Mutation trials on a minibinder for NADH dehydrogenase subunit B7

The target is NADH dehydrogenase [ubiquinone] 1 beta subcomplex subunit 7, from Tetrapoda.

Target sequence: MMIATHQQMNDAQIPYKFRDYCAHHYIMWMKCKRDTYPFSIRGCKHEAHEWQYCEHLDYVMRMKEFERERRLLSRKKRIEEQAKIAIET

Starting minibinder: SKKLVKLIKNPLDEIEEMIEEMEKSGSSEEELDELIDTAEALRAYIIRKRNQAKNPDFSDEAPYLKDYEHYAKIAKKLLKKLKKLKNN

Predicted structure:
Amino acid sequence: MMIATHQQMNDAQIPYKFRDYCAHHYIMWMKCKRDTYPFSIRGCKHEAHEWQYCEHLDYVMRMKEFERERRLLSRKKRIEEQAKIAIET
Amino acid sequence: SKKLVKLIKNPLDEIEEMIEEMEKSGSSEEELDELIDTAEALRAYIIRKRNQAKNPDFSDEAPYLKDYEHYAKIAKKLLKKLKKLKNN
């Protein structure tokens, strides 16, 4: 579920690669950079960190699900192989 | 660092192992599509980290720039292999 709406992303003209779960953080960071130019590095440290952290968490969640799915698949294959051996003996 | 190994190297190694198994034993189109999606997400993350390492807003990432460049090349290579398997 995305927090930023499709309309909010279009209105902010976000590049396609940043139109993800963390888009609202990206929008807030870009707004901050515009508002604090040319001192945006100091002025927007919080907003930059919020976007970076959100992208990190999104990735970590995706990789945890990948690892979970791999473990479930391995268990399924073991169960099927044991069932096949039992039938053939 | 431990974080880079856990988040990037280990998943890349795992994907490479799965590709080798698929080359030996075959795979369903569904299994292959799911692994491609995972590899794409991993590559996107690595590229994002590489870009952050170049950006002054994220100076804590700068020491790892060469590592991210290295792993991005590996991810690209693995994706090439996966897409070749899908198109056979």

All structures and outcomes here are computed predictions, untested by experiment.

Trial 1. E14R/K49S/F58A is predicted to reduce binding sharply relative to the template (the best design so far, here the starting one). Binder Glu14 forms a salt bridge with target Arg70, loop residue Phe58 rests against target Trp29, Ala48, Trp51 and Gln52, and binder Lys49 only grazes the target. The variant has no reliable placement. Charge repulsion at Arg70 and the missing ring are both plausible causes.

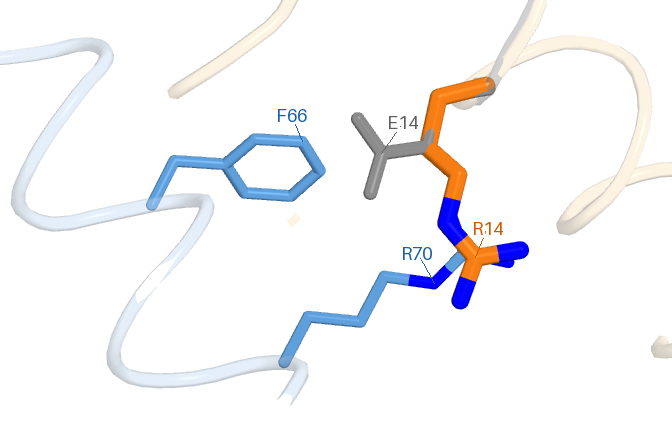
E14R on the template's pose near target Phe66 and Arg70, with the old side chain gray, the new one orange and target residues blue. Throughout, dashed lines are the polar contacts of just the one model drawn; a bond that most other predictions lack is treated as absent in the text.

Trial 2. The model suggests that L4E leaves affinity higher than before. Leu4, in the binder's first helix, makes no lasting contact, whereas Glu4 lies against target His56 and hydrogen-bonds to it. Binder Tyr45 trades its own hydrogen bond with His56 for packing. A carboxylate seems a suitable partner for this imidazole, and L4E joins the template.

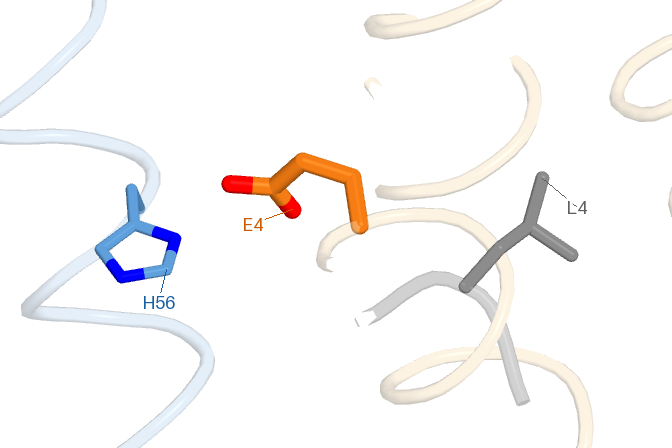
L4E beside target His56.

Trial 3. Next is P11L, with a large predicted loss of affinity. Pro11, in the binder's first helix, sits against target Met63, and with leucine the complex cannot be placed with confidence. Proline's compact ring or its backbone constraint may matter here.

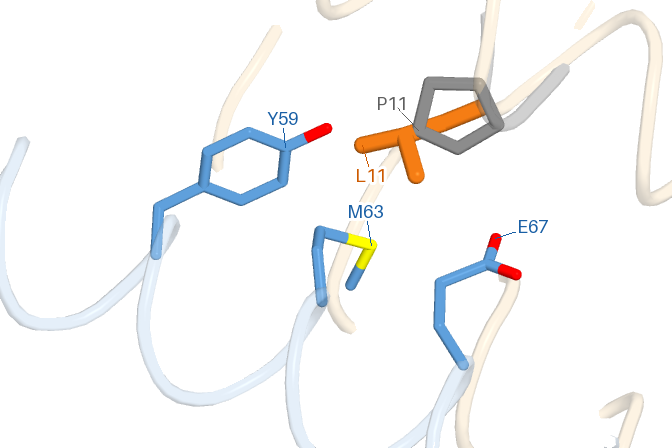
P11L on the template's pose, with target Tyr59, Met63 and Glu67.

Trial 4. Versus the template, F58S is probably a much weaker binder. No dependable pose remains once the binder's phenyl ring leaves target Trp29, Ala48, Trp51 and Gln52. Small, polar serine presumably cannot cover this largely hydrophobic patch. The result also suggests that F58A could have been enough to sink trial 1.

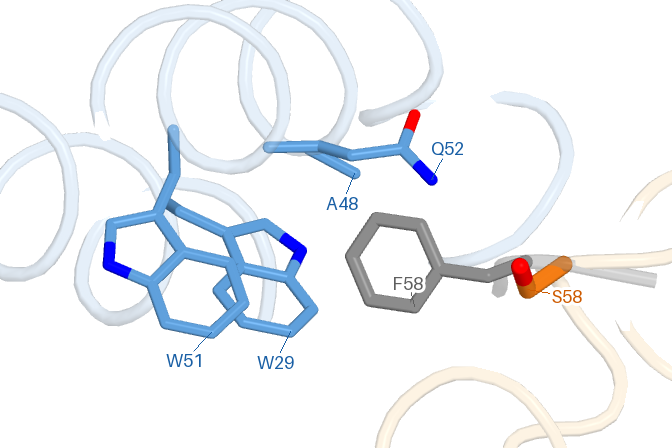
F58S on the template's pose, with target Trp29, Ala48, Trp51 and Gln52.

Trial 5. The predicted effect of Q52H is to reduce binding greatly. Gln52 of the binder's second helix leans on target Trp51 and hydrogen-bonds to the target's own Gln52. The histidine variant has no trustworthy pose, perhaps because a rigid ring cannot reproduce the flexible amide's geometry.

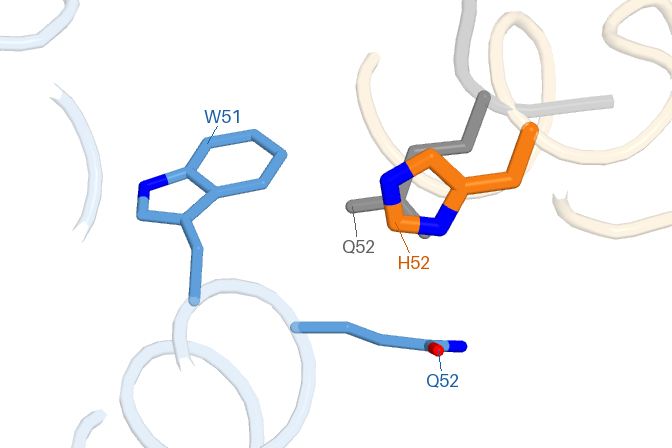
Q52H near target Trp51 and Gln52.

Trial 6. According to the model, E4A leaves affinity lower than before. Binder Ala4 loses both the hydrogen bond and the packing with target His56, and binder Tyr45 returns to hydrogen-bonding with that residue. Since neither leucine nor alanine holds a contact here, the gain in trial 2 likely comes from glutamate itself. Glu4 stays.

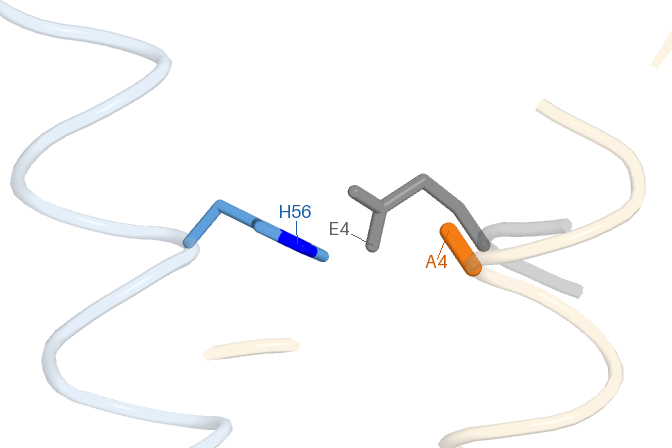
E4A beside target His56.

Trial 7. For E31Q/F58I/D60L, the predicted outcome is a large loss of affinity, with no credible pose. Binder Glu31 touches target Leu73 and pairs with Lys77, while binder Asp60 only brushes target Gln52. The mutations remove both charges and exchange the Phe58 ring for a branched chain. Trial 4 makes F58I a suspect, but it is not isolated here.

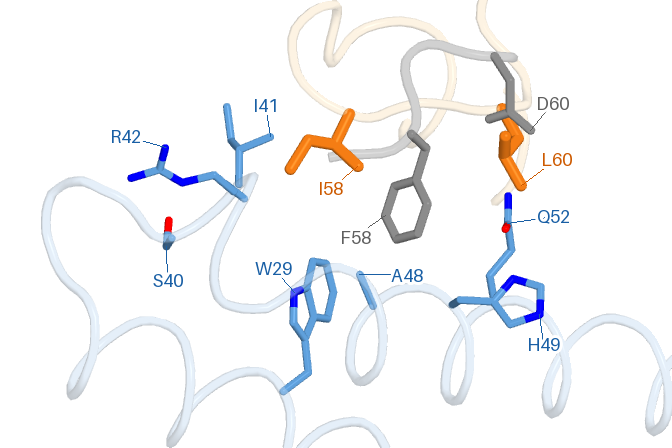
F58I and D60L on the template's pose, with target Trp29, Ser40, Ile41, Arg42, Ala48, His49 and Gln52.

Trial 8. Y45W is probably a far weaker binder than the template. Tyr45, in the binder's second helix, lies against target His56 and Tyr59. Tryptophan keeps these contacts and adds target Glu55, but distant binder Glu31 loses target Leu73 and Lys77. The larger ring may shift the helix, although the contacts do not fully explain so large a drop.

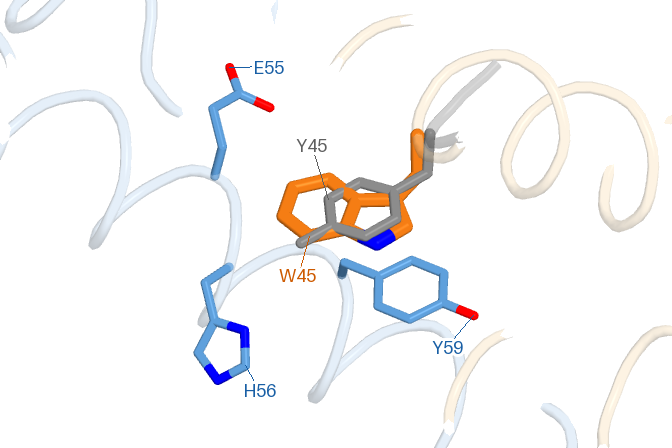
Y45W with target Glu55, His56 and Tyr59.

Trial 9. E14L/R48P/Q52Y is expected to reduce binding severely, and its placement is uncertain. Binder Arg48 forms salt bridges with target Asp20 and Glu55, hydrogen-bonds to the Lys17 backbone, and rests on Phe18 and Trp51. Proline cannot supply this network and may distort the helix. The binder also gives up the Glu14 charge and the Gln52 amide, so the cause remains open.

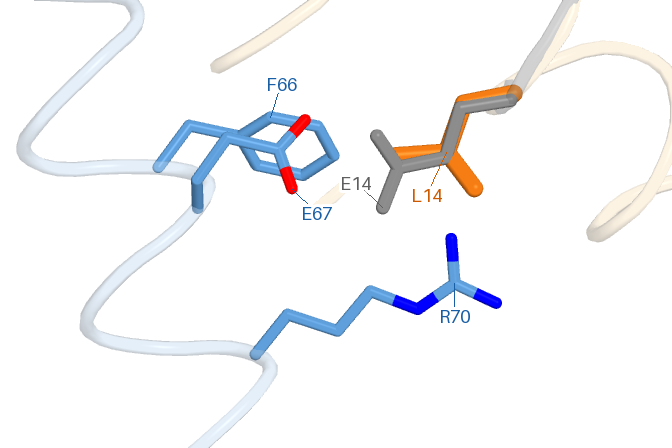
E14L on the template's pose, with target Phe66, Glu67 and Arg70.

Trial 10. The model puts affinity for E31D/Y45R/D60E much lower than before and finds no convincing pose. Binder Asp31 has less reach toward target Lys77, Arg45 replaces the ring that meets target His56 and Tyr59, and Glu60 lengthens a marginal side chain. Any of these could contribute.

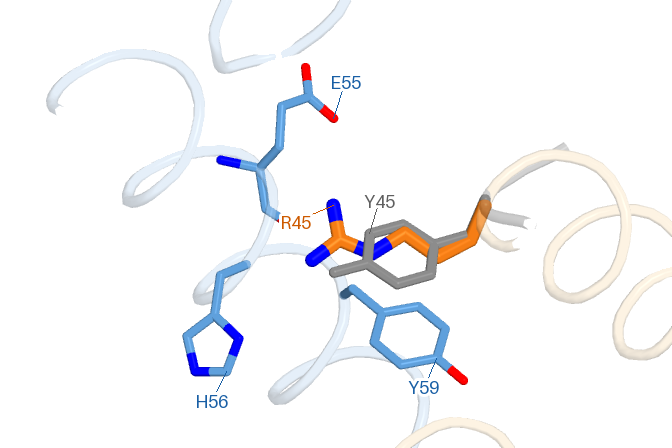
Y45R with target Glu55, His56 and Tyr59.

Trial 11. E61L gives a large predicted loss of affinity. Binder loop residue Glu61 hydrogen-bonds to target Gln52 in the starting design but only skims it in the template. The leucine variant cannot be placed reliably, a result that so slight a contact does not explain.

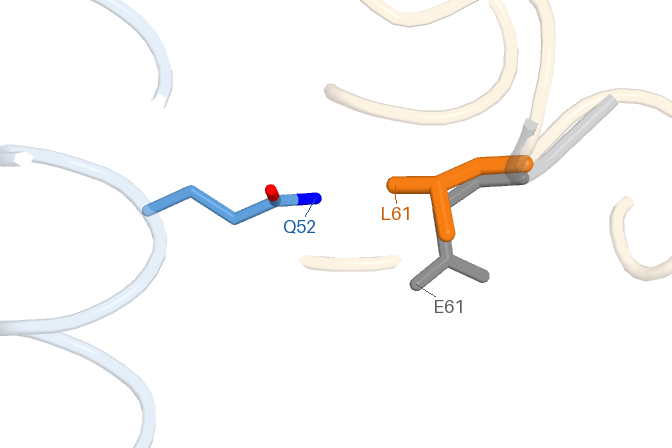
E61L on the template's pose, near target Gln52.

Trial 12. Against the template, R48M is probably the weaker binder. Binder Met48 still lies against target Trp51 and Glu55, but the salt bridges to Asp20 and Glu55, the hydrogen bond to the Lys17 backbone and the Phe18 contact all disappear. A long nonpolar chain apparently does only part of arginine's job at this acidic site.

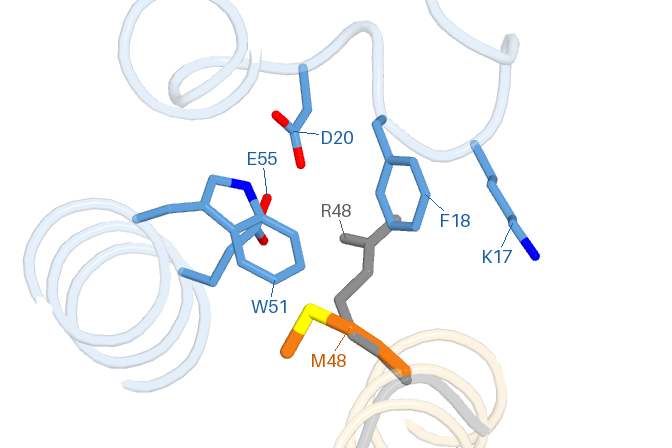
R48M with target Lys17, Phe18, Asp20, Trp51 and Glu55.

Trial 13. S25G is predicted to do essentially nothing to binding. Neither serine nor glycine at this position in the binder's first helix keeps contact with the target, which fits the neutral result. The template retains Ser25.

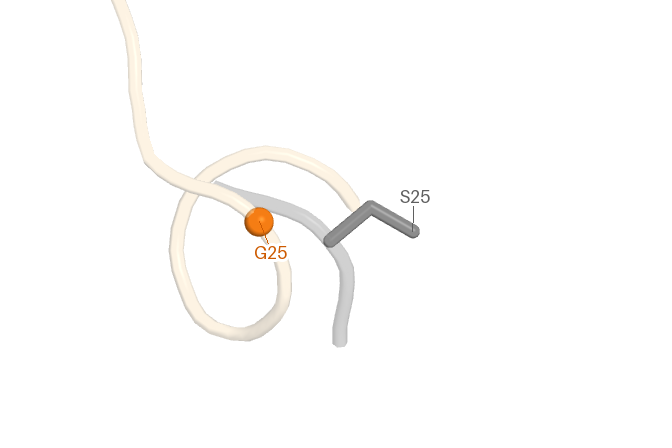
S25G, with no target residue close enough to draw.

Trial 14. The model suggests that E14D/E31D/L35K leaves affinity far lower, with no well-defined pose. The shorter binder acids may struggle to reach target Arg70 and Lys77, and lysine puts a charge where binder Leu35 meets target Phe66. These effects cannot be separated.

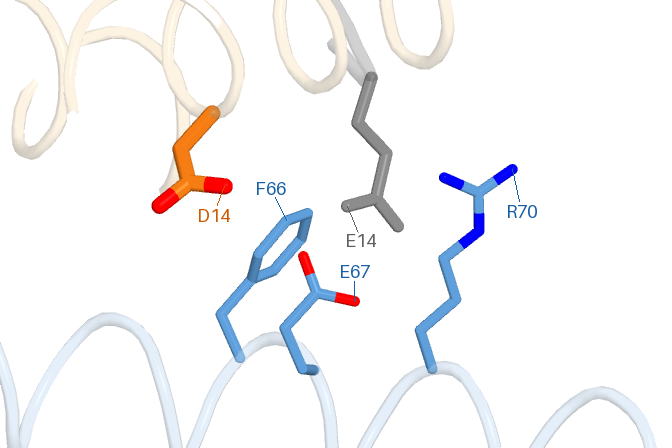
E14D on the template's pose, with target Phe66, Glu67 and Arg70.

Trial 15. For A41I, the predicted outcome is a gain of affinity. Ala41, in the binder's second helix, scarcely reaches target Arg62, whereas isoleucine packs against it. The larger side chain probably fills spare room along the nonpolar stem of the arginine. Although binder Glu14 loses contact with target Phe66, A41I is carried forward.

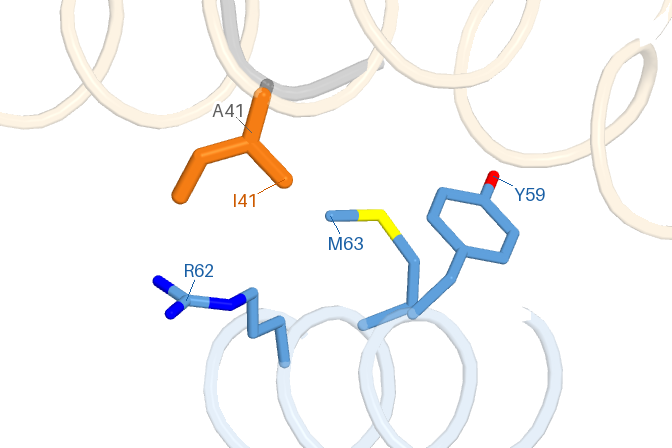
A41I with target Tyr59, Arg62 and Met63.

Trial 16. Versus the new template, L42V is probably a much weaker binder. Leu42, in the binder's second helix, rests on target Tyr59, and the valine variant yields no reliable pose. Valine's shorter reach and lower helix propensity may both count against it.

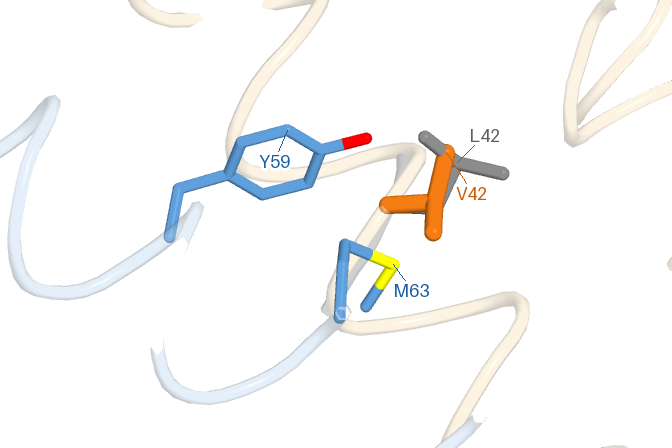
L42V on the template's pose, with target Tyr59 and Met63.

Trial 17. E14Q/E34M/N51D is predicted to improve binding. Binder Gln14 gives up the salt bridge with target Arg70, but sheds a like charge near Glu67 and touches Phe66. Binder Glu34 has no stable contact, while Met34 spreads across target Phe66, Glu69, Arg70 and Leu73. Binder Asp51 forms a salt bridge with target Lys17, which Asn51 only grazes, and binder Glu30 now pairs with target Lys76. All three mutations enter the template with no individual credit, though the Glu14 salt bridge is evidently dispensable in this combination.

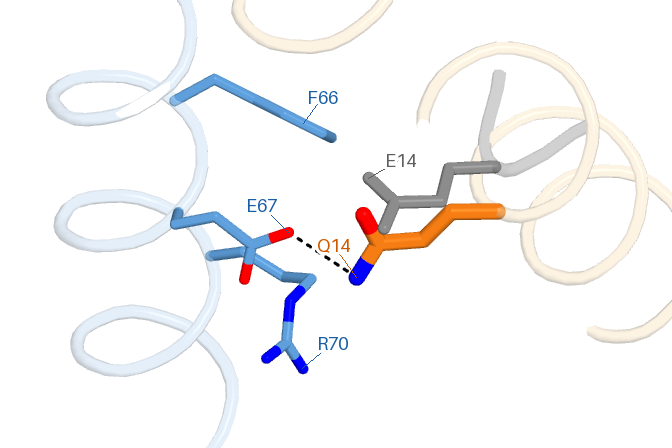
E14Q with target Phe66, Glu67 and Arg70.

Trial 18. On this template, the model suggests that L42V leaves affinity lower than before. Binder Leu42 now meets both target Tyr59 and Met63, whereas valine keeps only Tyr59 and the binder adopts a different pose. As in trial 16, the shorter side chain seems a poorer fit, so Leu42 stays.

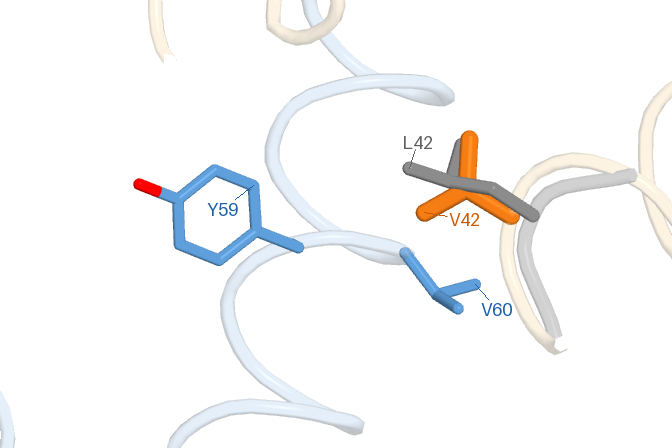
L42V with target Tyr59 and Val60, the template binder laid onto the new pose.

The best design overall comes from trial 17 and carries L4E/E14Q/E34M/A41I/N51D. It has a confidently modelled interface and is predicted to bind far better than the starting design.

Final sequence: SKKEVKLIKNPLDQIEEMIEEMEKSGSSEEELDMLIDTAEILRAYIIRKRDQAKNPDFSDEAPYLKDYEHYAKIAKKLLKKLKKLKNN

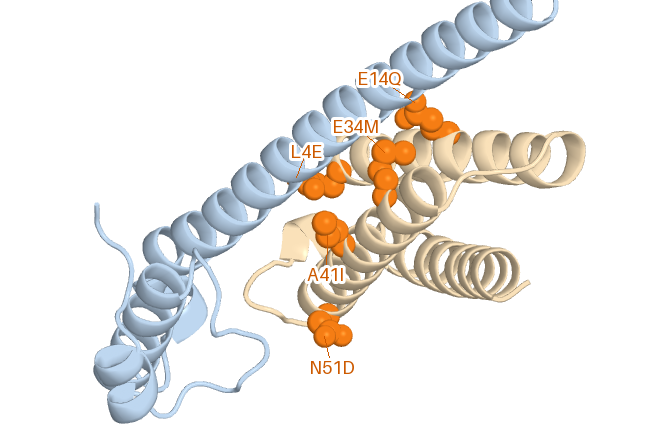
The whole final complex, with the target pale blue, the binder pale orange and side chains that differ from the start as orange spheres.

For this target, the predictions favor an aromatic ring at binder position 58 against target Trp29 and Trp51, and well-fitted packing along the target helix from His56 to Leu73. That packing comes from binder Pro11, Ile41, Leu42 and Tyr45, with Met34, Leu35 and Thr38 gathered around target Phe66. The favored polar partners are binder Glu4 for target His56, Arg48 for target Asp20 and Glu55, and Gln52 for target Gln52. Binder Gln14, Met34 and Asp51, the last paired with target Lys17, are supported only as a set.

The predictions argue against shrinking binder Phe58 or Leu42, removing the charge from Glu4 or Arg48, and putting leucine at 11 or 61, tryptophan at 45 or histidine at 52. Added bulk is favored where there appears to be room, as at binder position 41, but an extra contact alone does not ensure a predicted gain.